# Editing a nanobody against a bacilliredoxin

Our target was a bacterial bacilliredoxin of the BrxA/BrxB family.

Target sequence: MYPEEMTKPMRLELVESGVTELVTAADVARELDNAKGTAVVLINSVCGCAAGAARPGYLMAKEALEAQPDRWLTAFAGVHKEAVDAVRARVPAPPSSPCIVLFKDGKPVTMMHRSDIEVRNAQGVAGVLEAMFREFCRVEAKS

Starting nanobody, numbered sequentially along its chain: EVQLVESGGGLVQAGGSLRLSCVASGITIENHEMAWYRQPPGNERDWVATIDPYDTFYADSVKGRFTVSRDNAKNTLYLQMNSLEPEDTATYYCWDFNSEIWGQGTLVTVSS

Folding the sequences together gives this model.
Amino acid sequence: MYPEEMTKPMRLELVESGVTELVTAADVARELDNAKGTAVVLINSVCGCAAGAARPGYLMAKEALEAQPDRWLTAFAGVHKEAVDAVRARVPAPPSSPCIVLFKDGKPVTMMHRSDIEVRNAQGVAGVLEAMFREFCRVEAKS
Amino acid sequence: EVQLVESGGGLVQAGGSLRLSCVASGITIENHEMAWYRQPPGNERDWVATIDPYDTFYADSVKGRFTVSRDNAKNTLYLQMNSLEPEDTATYYCWDFNSEIWGQGTLVTVSS
């Protein structure tokens, strides 16, 4: 696994903005298997496209978009192997890092693969997330 | 069949150099996040170096001595190891974060 100090700034970038970090398979099961509503998961990474696009785009979306998932989650590839493996086990697609997966009522409904992320800047990632959330994140609660 | 196969290990004197290769088959590793790890005898597997399309990263213990690179035409990941020290003795593994596959490892022994 990567040294904690190497990845700590990258992990804190999300956690300090209110994103819940998944560490164990039990964390993933708790957040995804019995959950009603919507959850978005970012598989975080040391990759440059995570640093330049995925993390900042994720946070732009969290801070600015009207349509939102109920929960914002993350797990770090190369650090939180148990959680990453558990998330990927629930996604019927080849592994991808970074990636962003939207779950509705415990099932994956759409995702941004690494190939979708690496061709965009942060604003571009937030734009794709906006489209995802407008389609799937229709909640009764006042926004 | 998806495989990563390491080679290039062996016995080398301290101060020497080796180049390790990790050949991928059944997948294309271009644009993948890939890493080298090593497992010293009787110890856990330690991270050594990572490459992705944008950057390379190194453990402090190998910075300036080791270089990770990739040849997309040969679908091969490399680790150039210079100024080897006895503490570099380990089995070296390649890992692909995108496919989540380990290689089988190649042994490097650095003698005094």
């Amino acid at each position: 696994m990567y040294p904690e100090e190497m990845t700590k700034p990258m992990r804190l970038e999300l956690v300090e903005s209110g994103v819940t970090e998944l560490v164990t398979a039990a964390d993933v099961a708790r957040e995804l298997d019995n959950a009603k509503g919507t959850a978005v998961v970012l598989i975080n990474s040391v990759c440059g496209c995570a640093a330049g696009a995925a993390r900042p785009g994720y946070l732009m979306a969290k801070e600015a978009l009207e349509a939102q998932p109920d929960r914002w989650l993350t797990a770090f590839a190369g650090v939180h192997k148990e959680a990453v493996d558990a998330v990927r086990a629930r996604v019927p697609a080849p592994p991808s890092s970074p990636c962003i997966v939207l779950f509705k009522d415990g099932k994956p409904v759409t995702m941004m693969h690494r190939s979708d992320i690496e061709v965009r800047n942060a604003q571009g990632v937030a734009g794709v997330l906006e489209a995802m959330f407008r389609e799937f994140c229709r909640v009764e609660a006042k926004s | 069949e998806v495989q990563l196969v390491e080679s290039g290990g062996g016995l080398v004197q301290a101060g020497g150099s080796l180049r390790l290769s990790c050949v991928a088959s059944g997948i294309t590793i271009e644009n993948h996040e890939m890493a080298w790890y090593r497992q010293p005898p009787g110890n856990e597997r330690d991270w050594v170096a990572t490459i992705d399309p944008y950057d390379t990263f190194y453990a402090d213990s190998v910075k300036g001595r080791f270089t990770v690179s990739r040849d997309n035409a040969k679908n091969t990941l490399y680790l150039q190891m210079n100024s080897l020290e006895p503490e570099d003795t380990a089995t070296y593994y390649c890992w692909d974060f995108n496919s989540e596959i380990w290689g089988q490892g190649t042994l490097v022994t650095v003698s005094s």

Every structure and change in binding here was computed rather than measured.

## Trial 1

We began with Tyr54Gln + Asn98Asp. The binder's Tyr54, in CDR2, lay against target Cys47, Gly48 and Cys49, while Asn98, in CDR3, only grazed target Pro95, Ser96, Ser97 and Arg114.

For this variant, the interface was predicted to bind better, and it became the parent sequence. Gln54 kept only Gly48, and binder Glu33 lost a hydrogen bond to target Ser45. But Asp98 settled against Pro95 and Ser96, hydrogen-bonded to the Ser97 backbone and formed a salt bridge with Arg114. That charge pairing plausibly helped, though the edits were not separated.

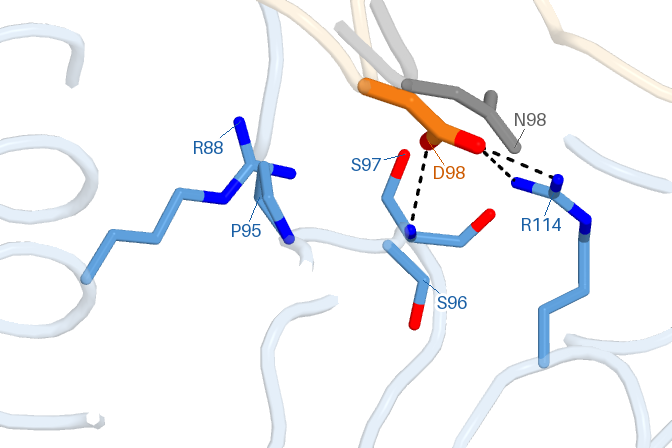
Asn98Asp near target Pro95, Ser97 and Arg114, with the old side chain gray, the new one orange and target residues blue. Here and below, any dashes link polar atoms that lie close in one sampled model; a bond that most other predictions lack is treated as absent in the text.

## Trial 2

Next came Asn31His + Asp52Glu. Asn31, in CDR1, made a backbone hydrogen bond to target Arg114. Asp52, in CDR2, touched target Cys47 and hydrogen-bonded to the Gly48 backbone.

For this pair, predicted binding was much higher, and both edits were carried forward. The new residues made the same contacts, while binder Glu33 gained packing against Cys47. The longer glutamate may have fitted better, but the contacts hardly explained so large a gain.

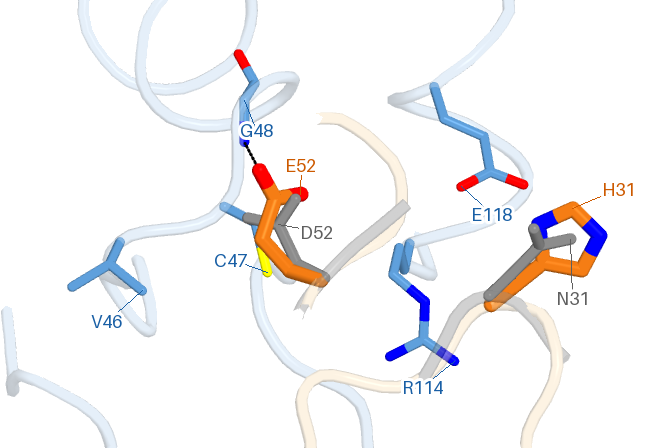
Asn31His + Asp52Glu beside target Cys47, Gly48 and Arg114.

## Trial 3

Glu52Asp + Gln54Ser shortened CDR2 side chains that both met target Gly48, with Glu52 also touching Cys47.

With these swapped in, the nanobody ended up a weaker predicted binder, so the parent sequence stayed. Asp52 kept its contacts, but Ser54 scarcely reached Gly48, and binder Glu33 came away from Cys47. Reach may have mattered along this target loop.

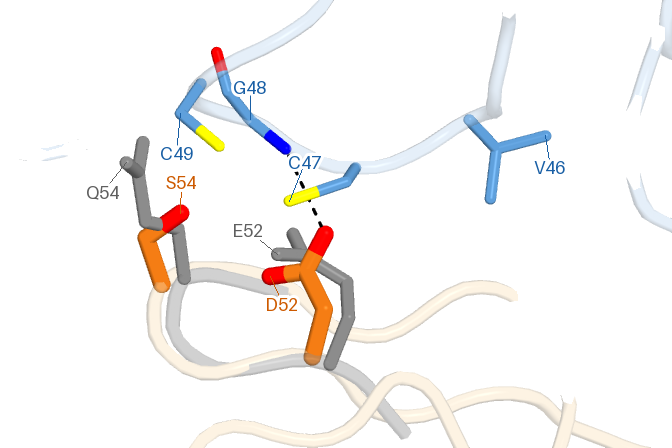
Glu52Asp + Gln54Ser along target Val46 to Cys49.

## Trial 4

In His31Asn + Thr50Ile, we changed His31, whose backbone bonded to target Arg114, and CDR2's Thr50, which both rested on and hydrogen-bonded to target Tyr2.

The edits left a far weaker predicted binder and were dropped. No reliable bound structure emerged. Isoleucine lacks threonine's hydroxyl, so losing the bond to Tyr2 was one possible cause, alongside the reversal at 31.

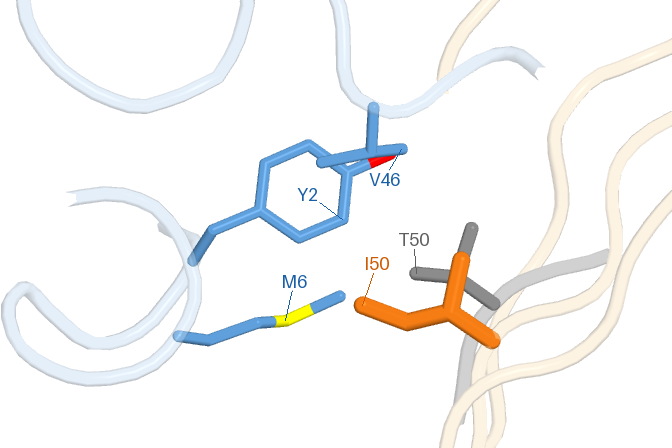
Thr50Ile near target Tyr2, Met6 and Val46.

## Trial 5

Phe97Pro + Asp98Tyr took us to CDR3. Phe97 lay against target Tyr2, Ala77 and Gly78, Asp98 engaged target Pro95 to Ser97 and Arg114, and both made backbone hydrogen bonds to target Arg88.

The pair was worth a look, because it greatly impaired predicted binding. We set it aside. Its placement was uncertain, but chemistry suggested why it suffered: proline removed an aromatic ring and constrained the backbone, while tyrosine removed the charge facing Arg114.

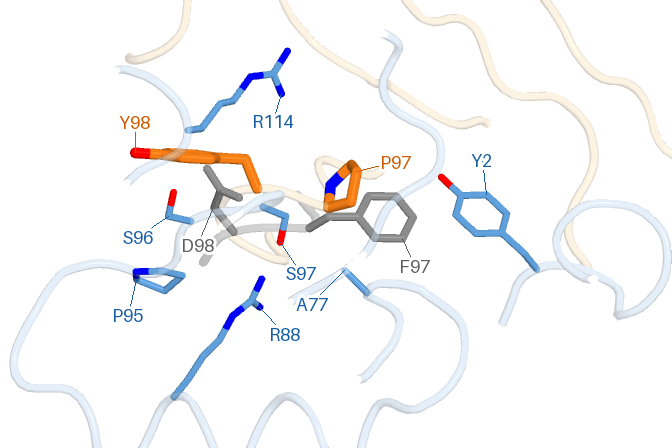
Phe97Pro + Asp98Tyr among target Tyr2, Ala77, Arg88 and Arg114.

## Trial 6

Phe57Glu + Asp98Trp again replaced the partner of target Arg114, together with CDR2's Phe57, which sat on target Met6 and Val46.

For this variant, the interface was expected to bind far worse, and we kept the parent sequence. Without a dependable structure, we could only infer the costs: a charge facing a greasy patch, and a bulky ring in place of a salt bridge.

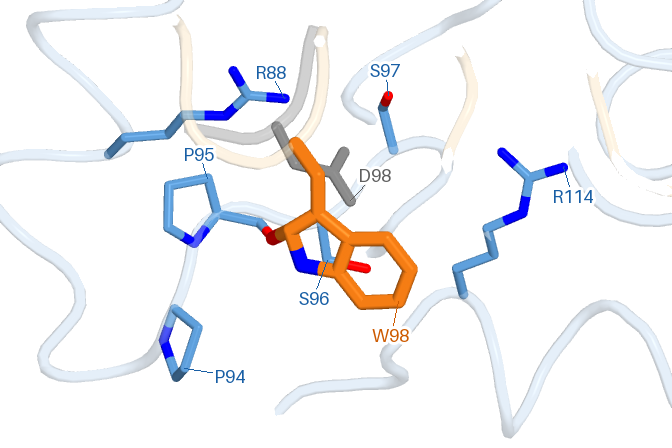
Asp98Trp beside target Pro95, Ser96, Ser97 and Arg114.

## Trial 7

Then came Glu33Asp + Phe57Arg. Glu33, in CDR1, hydrogen-bonded to target Tyr2 and touched Val46 and Cys47, while Phe57 covered target Met6 and Val46.

For these edits, computed binding was much lower, and neither was kept. The complex could not be modelled convincingly. Aspartate may have fallen short of Tyr2, and a positive charge probably suited the nonpolar patch no better than a negative one.

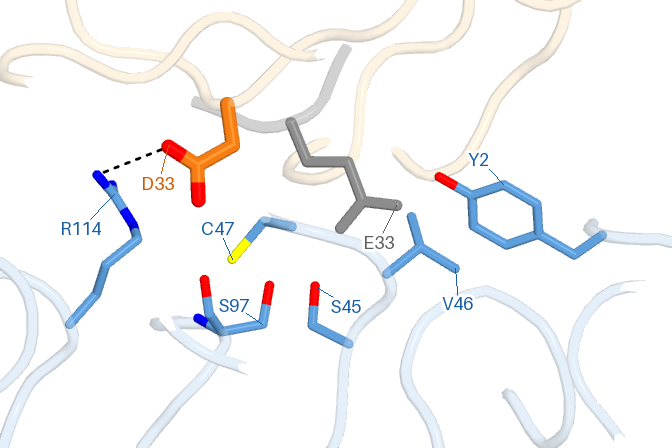
Glu33Asp near target Tyr2, Ser45, Val46 and Cys47.

## Trial 8

What about Glu33Met + Thr50Phe? Both original residues hydrogen-bonded to target Tyr2.

With this swap, the nanobody ended up a far weaker predicted binder, with no trustworthy position on the target, and we moved on without it. These nonpolar side chains presumably gave up the hydrogen bonds, and phenylalanine may also have crowded Tyr2.

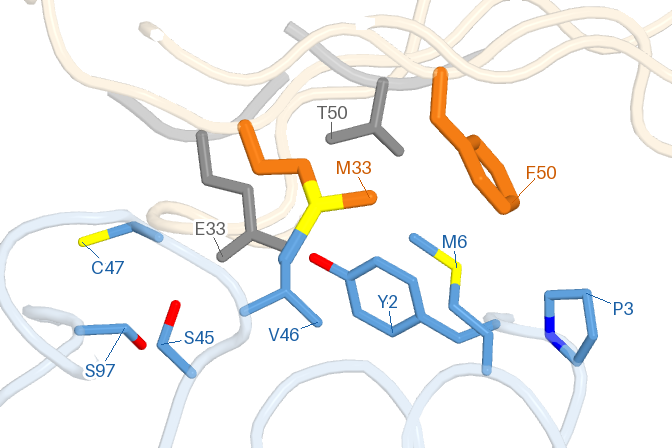
Glu33Met + Thr50Phe around target Tyr2, Met6, Val46 and Cys47.

## Trial 9

Gln54Tyr + Phe57Leu restored tyrosine where Gln54 touched target Gly48, and replaced the ring over target Met6 and Val46.

This left the binder much weaker in prediction, so the parent sequence stood. Tyr54 regained target Cys47 and Cys49, and Leu57 kept phenylalanine's partners. Elsewhere, binder Glu33 lost Cys47 and binder Trp95 lost target Lys81. Extra local contact may have come at the expense of the wider fit.

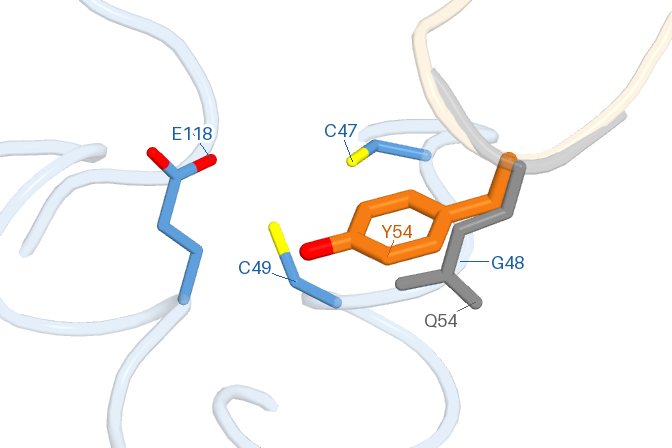
Gln54Tyr beside target Cys47, Gly48 and Cys49.

## Trial 10

Glu52Asp + Phe57Leu repeated the edit over target Met6 and Val46, this time also shortening Glu52, which met target Cys47 and Gly48.

This one merited a look because it impaired predicted binding, though less severely, and it too was dropped. Both new residues retained their partners, but binder Glu33 slipped off Val46 and Cys47. Perhaps the smaller side chains altered how the binder sat.

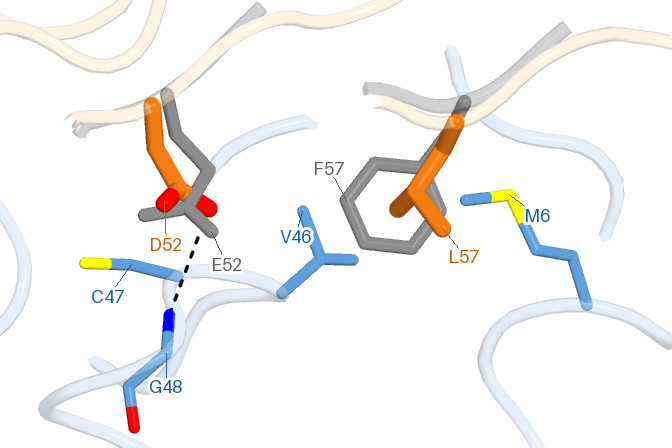
Glu52Asp + Phe57Leu with target Met6, Val46, Cys47 and Gly48.

## Trial 11

His31Asn + Phe57Trp changed the residue bonded to target Arg114 and enlarged the ring on target Met6 and Val46.

For this variant, the modelled interface bound far worse, and the parent sequence remained. Trp57 additionally reached target Met10, but Asn31 only brushed Arg114 and Glu118. Binder Glu33, Tyr37 and Trp95 lost their packing with target Cys47, Met1 and Lys81, respectively. Either edit could have caused those wider losses.

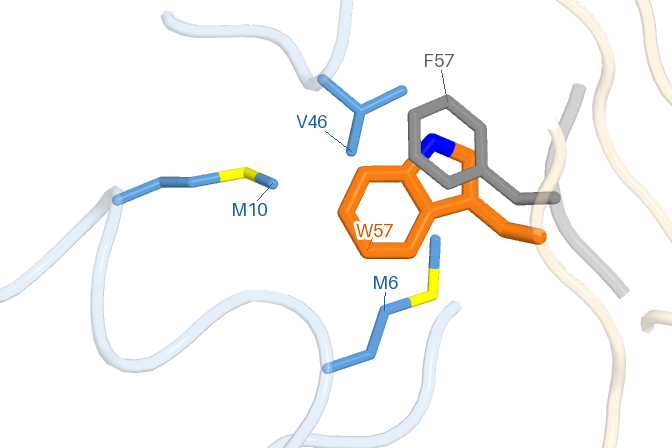
Phe57Trp near target Met6, Met10 and Val46.

## Trial 12

Phe57Thr + Phe97Ile exchanged the ring on target Met6 and Val46 and the ring on target Tyr2, Ala77 and Gly78.

For the pair, predicted binding was far lower, and we discarded it. No clear binding arrangement emerged. Smaller, branched side chains probably could not replace those broad aromatic surfaces.

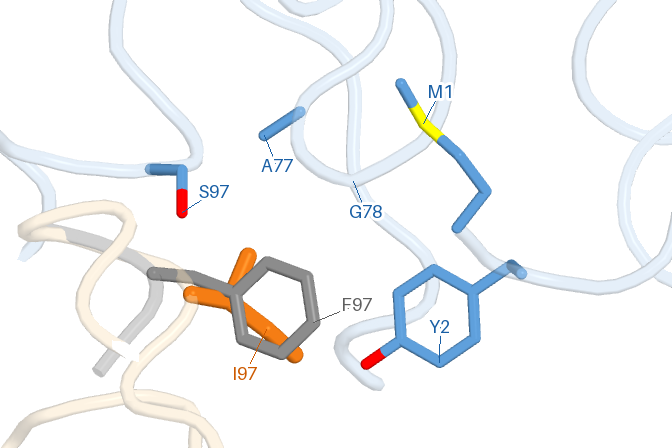
Phe97Ile beside target Tyr2, Ala77 and Gly78.

## Trial 13

We turned to His32Tyr + Glu100Ala. His32, in CDR1, just skimmed target Arg114. Glu100, in CDR3, formed a salt bridge with target Arg88 but lay near the like-charged Asp85.

Once edited, the nanobody ended up much weaker in predicted binding and was not kept. Its contacts could not be read reliably. Losing the salt bridge may have outweighed any relief from repulsion, or tyrosine may have fitted poorly.

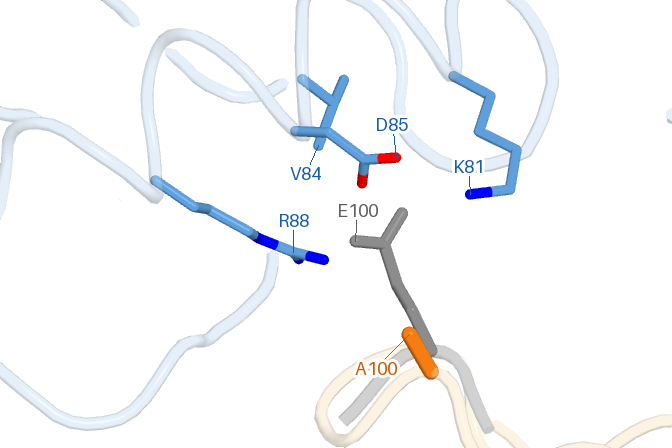
Glu100Ala near target Lys81, Asp85 and Arg88.

## Trial 14

Gln54Tyr + Phe97Trp enlarged the residue on target Gly48 and the ring against target Tyr2, Ala77 and Gly78.

The edits left a far weaker predicted binder, so we kept the parent sequence. Tyr54 again spanned target Cys47 to Cys49. Trp97 gained target Met1 and a hydrogen bond to Tyr2, but lost Ala77 and the backbone bond to Arg88. Among other shifts, binder Glu33 and Trp95 lost packing as in trial 9, suggesting that added bulk disturbed the fit.

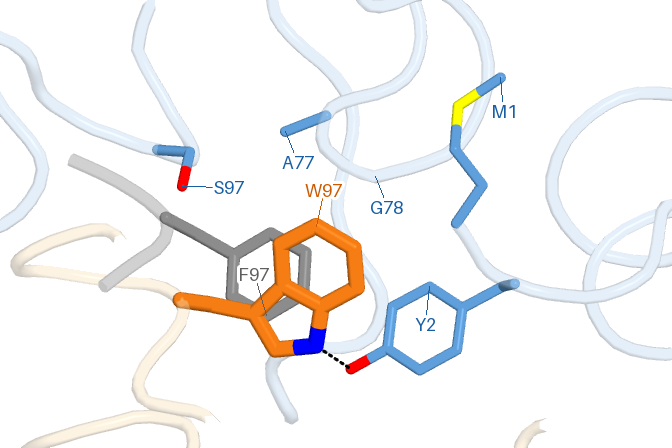
Phe97Trp among target Met1, Tyr2, Ala77 and Gly78.

## Trial 15

Asp55Gly + Phe57Trp lay within CDR2. Asp55 had no consistent target contact, and Phe57 rested on target Met6 and Val46.

This pair was worth a look, because it improved predicted binding, becoming the new parent sequence. Trp57 extended to target Met10, now without the losses of trial 11, while Gly55 made no lasting contact. The larger ring may have covered the hydrophobic patch better, and glycine may have let the loop adjust, but neither was tested alone.

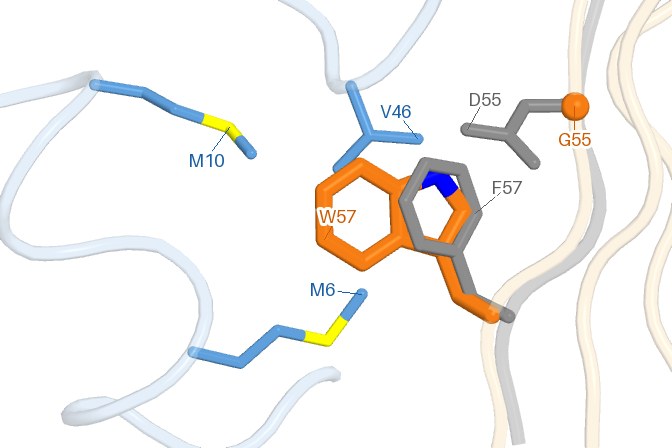
Asp55Gly + Phe57Trp with target Met6, Met10 and Val46.

## Trial 16

His31Asn + Glu100Lys changed His31, bonded to target Arg114, and Glu100, which now formed salt bridges with target Lys81 and Arg88.

For this variant, the interface was predicted to bind far worse, and the edits were dropped. No credible complex emerged. Lysine would probably repel those positive partners, although every trial restoring Asn31 had fared badly.

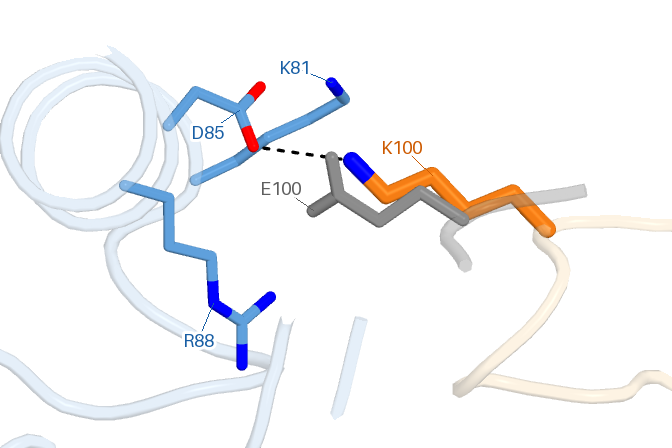
Glu100Lys beside target Lys81, Asp85 and Arg88.

## What the predictions favored

The best design came from trial 15 and was predicted to bind far better than the start. It carried Asn31His + Asp52Glu + Tyr54Gln + Asp55Gly + Phe57Trp + Asn98Asp.

Final sequence: EVQLVESGGGLVQAGGSLRLSCVASGITIEHHEMAWYRQPPGNERDWVATIEPQGTWYADSVKGRFTVSRDNAKNTLYLQMNSLEPEDTATYYCWDFDSEIWGQGTLVTVSS

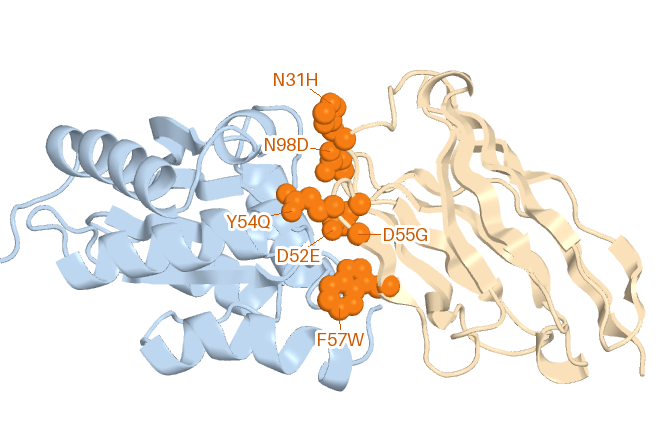
The final complex, with the target pale blue, the binder pale orange and side chains that differ from the start as orange spheres.

So what did this target want? Because edits came in pairs, each preference was an inference. The predictions favored aromatic cover: binder Trp57 on target Met6, Met10 and Val46, the unedited framework Trp47 on Tyr2, Pro3 and Met6, and binder Phe97 on Tyr2 and Gly78. They also favored hydrogen-bonding partners for target Tyr2, supplied by Glu33 and Thr50.

Target basic residues called for binder acids, with Asp98 facing Arg114 and Glu100 facing Lys81 and Arg88. Longer polar side chains, Glu52 and Gln54, suited the target loop around Gly48, and histidine was preferred at binder position 31.

The predictions argued against charged or smaller residues at binder position 57, nonpolar ones at 33 and 50, bulky rings at 54 and 98, replacing Phe97, and giving up the acid at 98 or 100.